Engineer: The surface in question is a patch of strands and loops, with a little helix, on a DUF4440 domain-containing protein from Lactobacillaceae.

The target sequence is: MTVKINEERAVARVVHQQVQGMLEKNLELLDQVIAPNAKLVHITGTVQSKAEWLQQIRLGRMHYFSSHEVLFQVVVKGKQAQVVMRNELDARIYGFRNTWPLQSKVELVKGPHGWQIIASHASMY

The starting minibinder, 80 residues long, is: GDEHMAISEEQFNEMEKKYEFAENMYWAYDKKSKYYWIFYLFKGKFVLLYVAKTRKEAEEKIKEYNEIMKEQLRKGTLFE

Backbone model:
Amino acid sequence: MTVKINEERAVARVVHQQVQGMLEKNLELLDQVIAPNAKLVHITGTVQSKAEWLQQIRLGRMHYFSSHEVLFQVVVKGKQAQVVMRNELDARIYGFRNTWPLQSKVELVKGPHGWQIIASHASMY
Amino acid sequence: GDEHMAISEEQFNEMEKKYEFAENMYWAYDKKSKYYWIFYLFKGKFVLLYVAKTRKEAEEKIKEYNEIMKEQLRKGTLFE
Repeated sequence: MTVKINEERAVARVVHQQVQGMLEKNLELLDQVIAPNAKLVHITGTVQSKAEWLQQIRLGRMHYFSSHEVLFQVVVKGKQAQVVMRNELDARIYGFRNTWPLQSKVELVKGPHGWQIIASHASMY
Repeated sequence: GDEHMAISEEQFNEMEKKYEFAENMYWAYDKKSKYYWIFYLFKGKFVLLYVAKTRKEAEEKIKEYNEIMKEQLRKGTLFE
């Protein structure tokens, strides 16, 4: 029980660090929490690699102003985890700013150096 | 009623060529979500900018976004 609760907290910290990295444009933090071969799936179904996803932030094509968390659920099974979160995300996309009701299904695995995001699937709620 | 449908990849590519030096923004109706997606074509990639509940909202948003983009292009501040 205590080990599972500690793992749930560790997983939550990593996903919250992704959101923090997005809001602060902290590319180093985002690089640490996202696995090298991660796949990030946009609400349109378009799949981005980690490098492609980070580049949109680096170039300012995606700029995040705030995120209001309305749901956050963690499930840990061994060295695998899933987070379902819902955020009201205030973002500027290619110069156009809107607030998005975004649901993210985030998949993580625990490696030698802790939990990392291997997939993220976006949809609107 | 609705004259706009989700388009095929080939239709999308033909529209891309058509709009290479003109306006790069349009809406498409997504049958799965039943919403109108507003896309911007940027260097051969479609970027989703807005989701409208009605065709009227989508057409109004495209007009708004086209005016914003024309201003950005004139000032040299596109994507800033």

Analyst: All the structures and outcomes here are computed, so experiments might show something different. Substitutions always refer to the binder.

Engineer: Tell me whether Y65R+M69S+E80K, in helix 2 and the tail, loses or gains affinity relative to the start, whose contacts are uncertain.

Analyst: It loses predicted affinity. Neither design is placed reliably on the target, so contacts can't explain why. The start remains the running best.

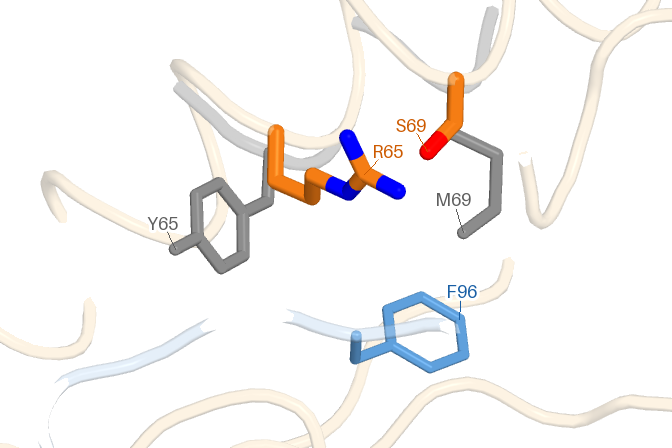
Y65R+M69S near target Phe96, with the old binder laid onto the new pose, old side chains gray, new ones orange and target residues blue. These views use one predicted model apiece and draw its polar contacts as dashes; a bond that most other predictions lack is treated as absent in the text.

Engineer: How does Y50G+M69A look for binding? It shrinks residues in strand 4 and helix 2, again with no dependable earlier contacts.

Analyst: Very promising: predicted binding improves greatly, making this the running best. Gly50 grazes target Asn98 and Trp100, and Ala69 rests against target Phe96. Removing bulk may let the binder settle closer, though neither substitution can be credited alone.

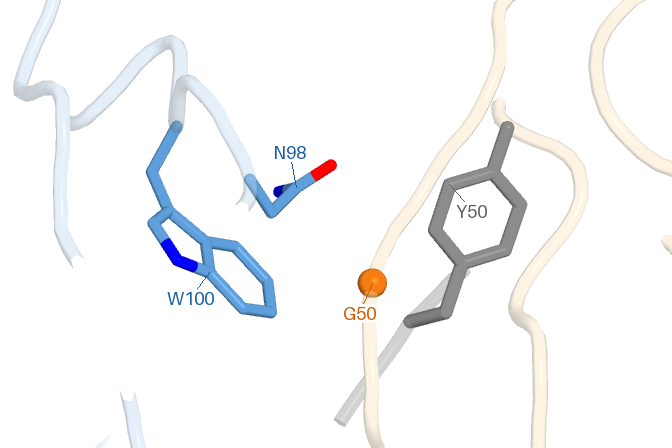
Y50G beside target Asn98 and Trp100.

Engineer: In binder helix 2, Lys61 hydrogen-bonds to target Asn98 and Ile68 lies against target Phe96. Does K61E+I68V improve binding, or is it a liability?

Analyst: It's a major predicted liability. Glu61 keeps the bond, but Val68 only brushes target Gly95, and hydrogen bonds to target Thr46, Tyr94 and Arg97 disappear. Charge reversal or the shorter side chain may unsettle the fit, despite new packing elsewhere.

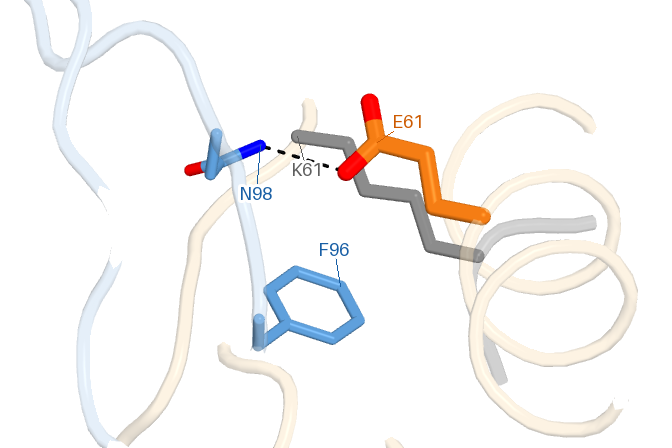
K61E with target Phe96 and Asn98.

Engineer: Binder Leu48 touches target Ile43, Thr44 and Trp100, and Lys61 has its bond to target Asn98. True or false: L48F+K61H changes binding very little.

Analyst: False; modelled binding deteriorates sharply. Phe48 keeps the same neighbors, but His61 loses the bond, and binder Met5 leaves target Trp100. The larger ring may crowd its site, or histidine may lack lysine's reach.

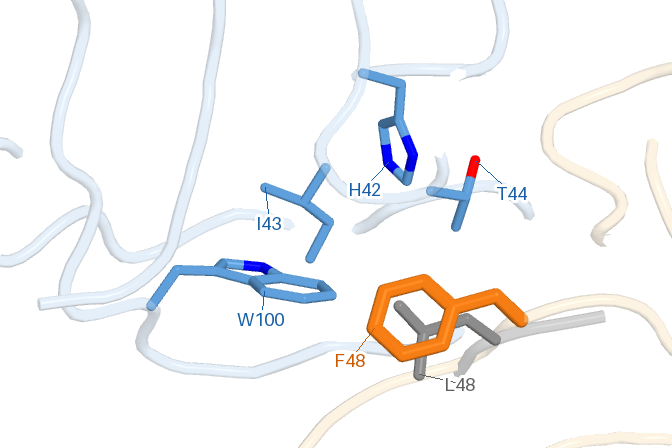
L48F among target His42, Ile43, Thr44 and Trp100.

Engineer: Binder Gly50 skims target Asn98 and Trp100, while Leu78 in the tail meets target Phe96. Does G50I+L78F lose or gain affinity?

Analyst: It loses much of its predicted affinity. Ile50 presses on target Asn98 and Phe78 retains its partner, but three hydrogen bonds from the binder's N-terminal loop vanish. Bulk at position 50 plausibly disturbs the seating.

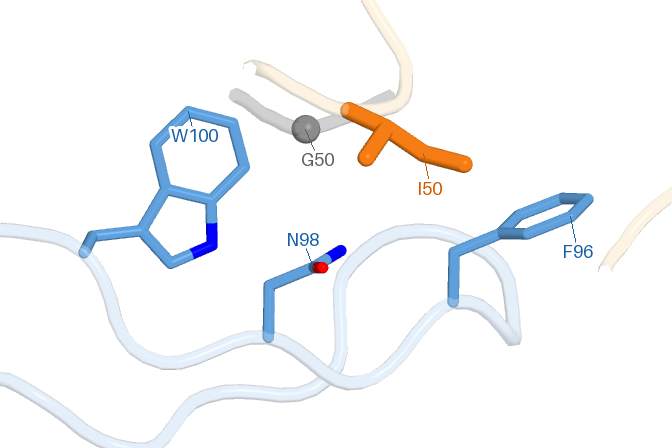
G50I near target Phe96, Asn98 and Trp100.

Engineer: How does E3L+L49P look? The backbone of Glu3 bonds to target Thr46, and Leu49 in strand 4 contacts target Phe96.

Analyst: Poor; computed binding falls steeply. Pro49 keeps that contact and adds a backbone bond to target Asn98, but Leu3 has no stable partner, and binder Gly1 and His4 lose their bonds. Proline may distort the strand, or Leu3 may dislodge the loop.

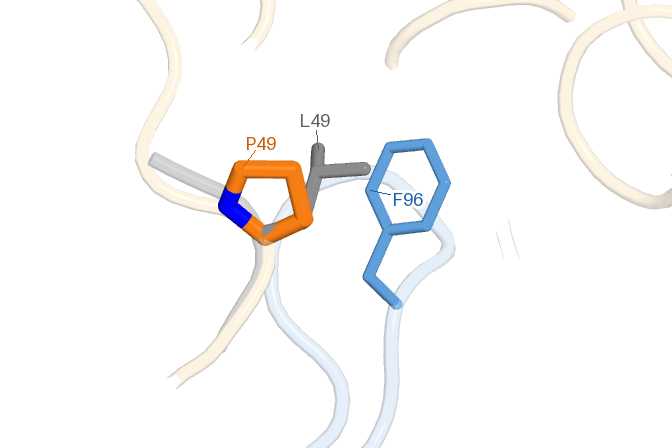
L49P beside target Phe96.

Engineer: In the binder's loops, Met5 touches target Ile93 and Trp100, and Ser33 touches target Met124. Ile68 meets target Phe96. Is M5R+S33F+I68N an improvement or a liability?

Analyst: A severe liability in the prediction, with no reliable placement left. Putting charged and polar side chains at two hydrophobic contacts is a likely cause, though Phe33 could also crowd the interface.

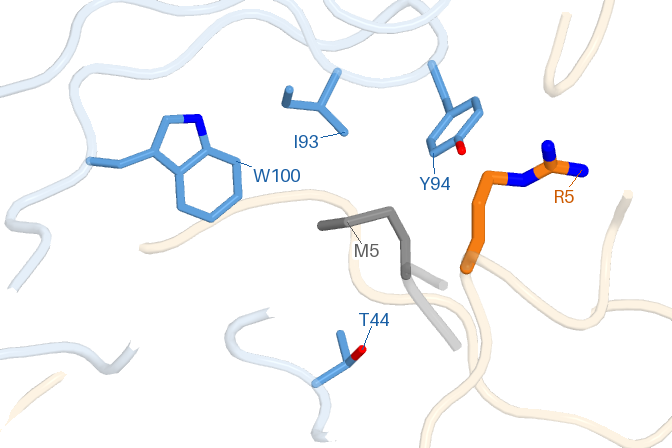
M5R with target Thr44, Ile93, Tyr94 and Trp100.

Engineer: Binder Leu49 sits against target Phe96, and the terminal Glu80 grazes target Arg61 and Tyr94. True or false: L49F+E80F hardly changes binding.

Analyst: False; expected binding is much weaker. Phe49 keeps its partner and gains a backbone bond to target Asn98, while Phe80 makes no lasting contact. The binder's N-terminal loop again loses three hydrogen bonds, which may outweigh the gains.

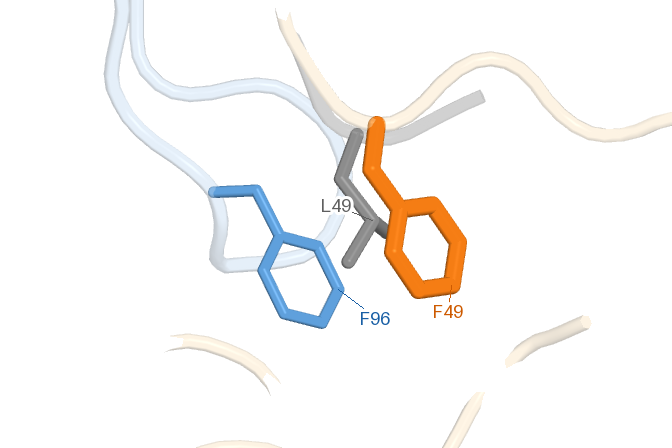
L49F next to target Phe96.

Engineer: The backbone of binder Gly1 bonds to target Tyr94, while Ile62 in helix 2 has no consistent target contact. Tell me whether G1Q+I62A loses or gains affinity.

Analyst: It gains predicted affinity and becomes the running best, on top of Y50G+M69A. Neither new residue holds a target contact, so the contacts don't explain the gain.

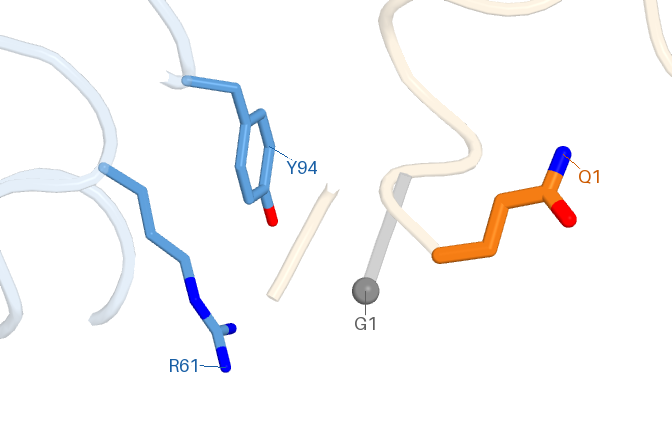
G1Q near target Arg61 and Tyr94.

Engineer: How does V51N+L78M look? Val51 in strand 4 lies against target Trp100 and Met124, with a backbone bond to target Asn98. Leu78 touches target Phe96.

Analyst: Poor; modelled binding deteriorates. Asn51 keeps those contacts and adds a bond to the backbone of target Thr99, but binder Met78 and Ala69 come away from target Phe96. Extra hydrogen bonding apparently doesn't repay the lost hydrophobic contact.

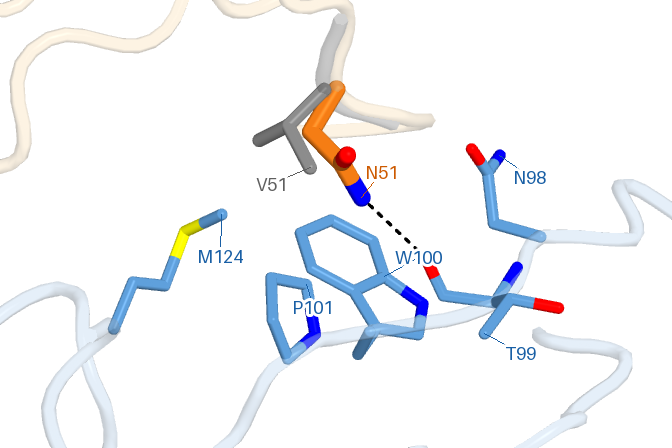
V51N among target Asn98, Thr99, Trp100, Pro101 and Met124.

Engineer: In the binder's N-terminal loop, Gln1 is free and Asp2 touches target Tyr94. His4 meets target His42, Thr46, Gln48 and Met62, with a backbone bond to target Thr44. Does Q1E+D2Y+H4F help or hurt?

Analyst: It improves predicted binding and is the new running best. Glu1 forms a salt bridge with target Arg61, and Tyr2 adds a backbone bond to target Tyr94. Phe4 keeps histidine's contacts, reaches target Gln56 and Tyr94, and takes over binder Glu3's backbone bond to target Thr46. The aromatic rings probably cover this patch more fully, though their effects aren't isolated.

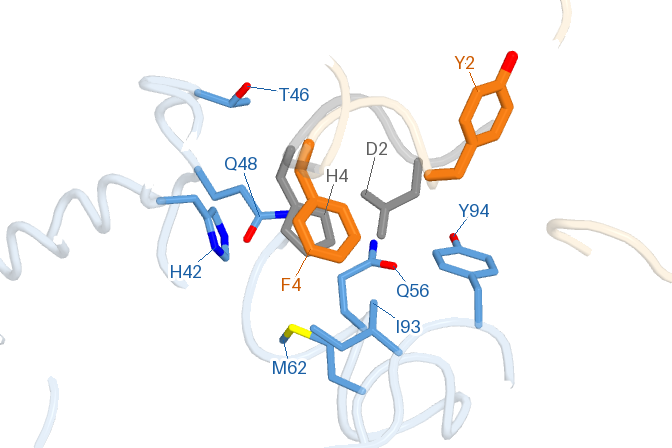
H4F+D2Y with target His42, Thr46, Gln48, Gln56, Met62, Ile93 and Tyr94.

Engineer: Binder Leu48 now contacts target Ile43 and Trp100, and Val51 still holds target Asn98, Trp100 and Met124. True or false: L48E+V51F changes binding very little.

Analyst: False; computed binding drops heavily. Glu48 touches only target Thr44. Phe51 spreads onto target Thr99 and Pro101 but loses its backbone bond, and binder Tyr2 leaves target Tyr94. Charge probably suits this hydrophobic spot badly, and the ring may displace the strand.

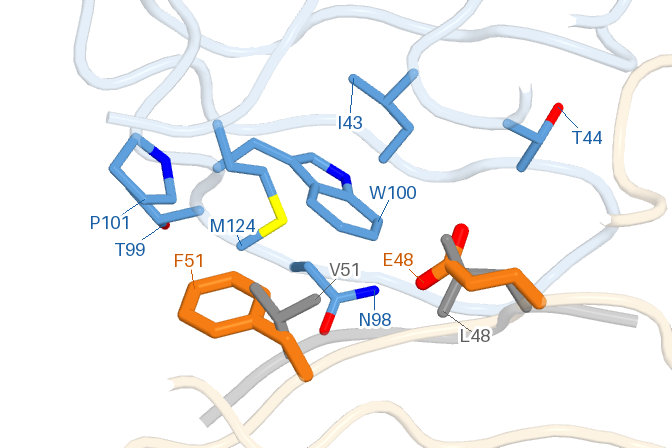
V51F+L48E with target Ile43, Thr44, Asn98, Thr99, Trp100, Pro101 and Met124.

Engineer: Binder Tyr65 in helix 2 touches target Phe96 and bonds to the backbone of target Arg97. Phe79 in the tail meets target Tyr94 and Phe96. Does Y65L+F79M lose or gain affinity?

Analyst: The predicted loss is large. Both new residues touch only target Phe96, and binder Val51, Leu78 and Glu80 lose contacts, although others appear. Leucine lacks tyrosine's hydroxyl, and removing both rings likely loosens the fit.

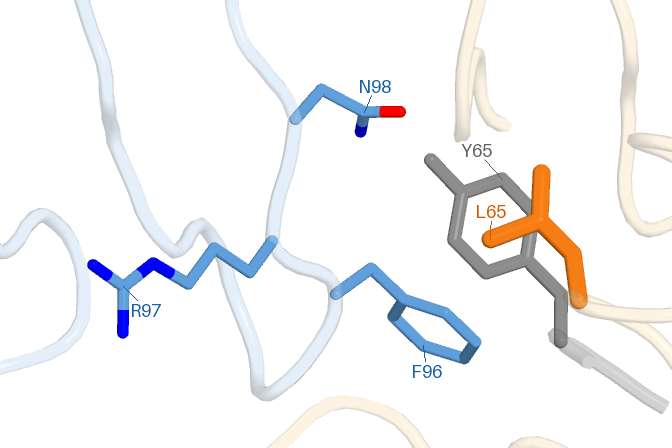
Y65L beside target Phe96, Arg97 and Asn98.

Engineer: How does E1D+Y35W look? Glu1 pairs with target Arg61. Tyr35 in strand 3 rests on target Pro101 and Met124 and bonds to the backbone of target Tyr125.

Analyst: Unremarkable, with predicted binding about unchanged, so the running best stays. Trp35 reproduces tyrosine's contacts, plausibly because it also offers a ring and a hydrogen-bond donor. Asp1 loses the salt bridge and only skims the target.

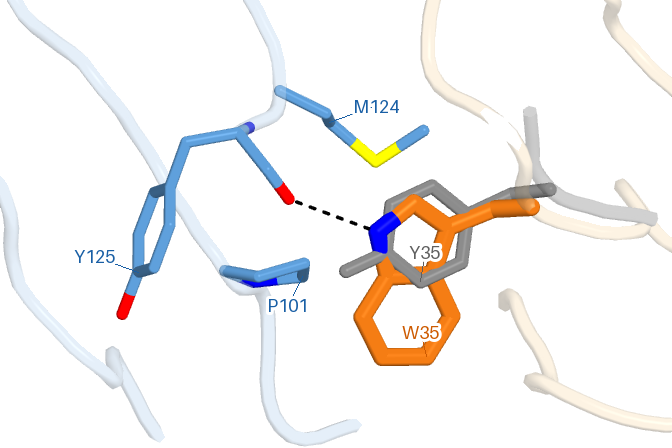
Y35W with target Pro101, Met124 and Tyr125.

Engineer: Binder Glu1 has that salt bridge, and Gln72 in helix 2 bonds to the backbone of target Tyr94. Does E1Q+Q72M improve binding, or is it a liability?

Analyst: Neither; it's predicted to be about neutral and isn't kept. Gln1 gives up the bridge, and Met72 trades the bond for contact with target Phe96. The bridge seems to add little, perhaps because a chain end is mobile and exposed to water.

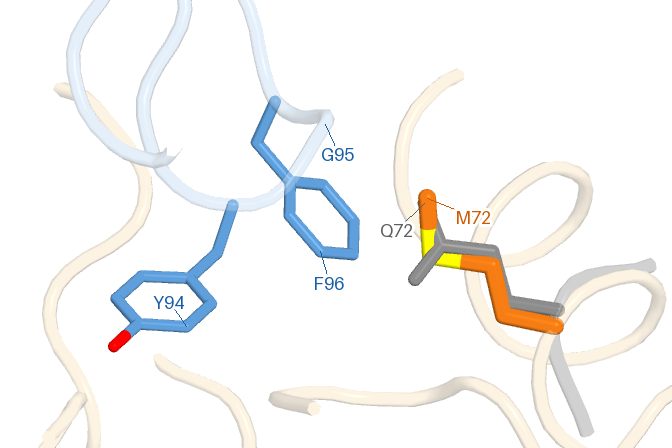
Q72M near target Tyr94, Gly95 and Phe96.

Engineer: Binder Phe4 covers the patch around target His42 and Met62, with backbone bonds to target Thr44 and Thr46. Gly50 grazes target Asn98 and Trp100. True or false: F4N+G50N leaves binding much the same.

Analyst: False; modelled binding deteriorates greatly. Asn50 bonds to target Asn98, but Asn4 disengages, the binder shifts, and its Glu1 and Tyr2 lose their holds. Losing the ring and filling the space at position 50 could both contribute.

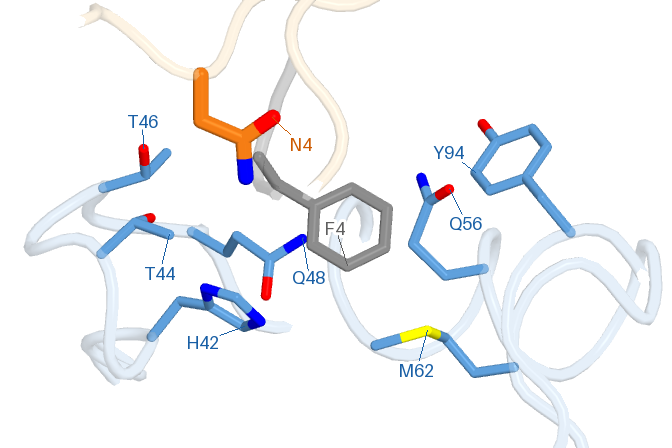
F4N with target His42, Thr44, Thr46, Gln48, Gln56, Met62 and Tyr94.

Engineer: Which design is best overall?

Analyst: The one carrying G1E+D2Y+H4F+Y50G+I62A+M69A. It is predicted to bind far better than the start, with a confidently modelled interface.

Its sequence is: EYEFMAISEEQFNEMEKKYEFAENMYWAYDKKSKYYWIFYLFKGKFVLLGVAKTRKEAEEKAKEYNEIAKEQLRKGTLFE

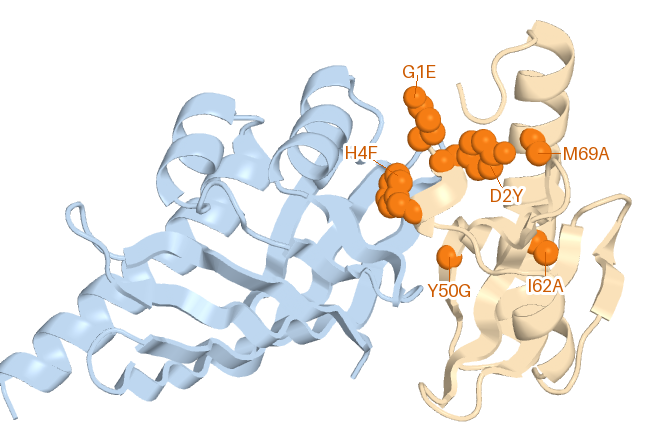
The whole final complex, with the target pale blue, the binder pale orange and side chains that differ from the start as orange spheres.

Engineer: What does this target want from a binder?

Analyst: The substitutions come in groups, so single-position preferences are inferences. The predictions favor a hydrophobic cradle for target Phe96, made of binder Leu49, Tyr65, Ile68, a small Ala69, Leu78 and Phe79. In strand 4, they favor glycine at 50, with medium-sized hydrophobic Leu48 and Val51 against target Trp100. Binder Lys61 and the Val51 backbone supply bonds to target Asn98.

They also favor an anchored N-terminal loop, with aromatic Tyr2 and Phe4 against target Tyr94 and the patch around target His42, and nonpolar Met5 against target Ile93 and Trp100. Binder positions 1, 35 and 72 tolerate some variation. The things to avoid are bulk at 50, polar or charged replacements at the hydrophobic contacts, larger rings or proline in strand 4, and new hydrogen bonds gained at the expense of the loop's grip.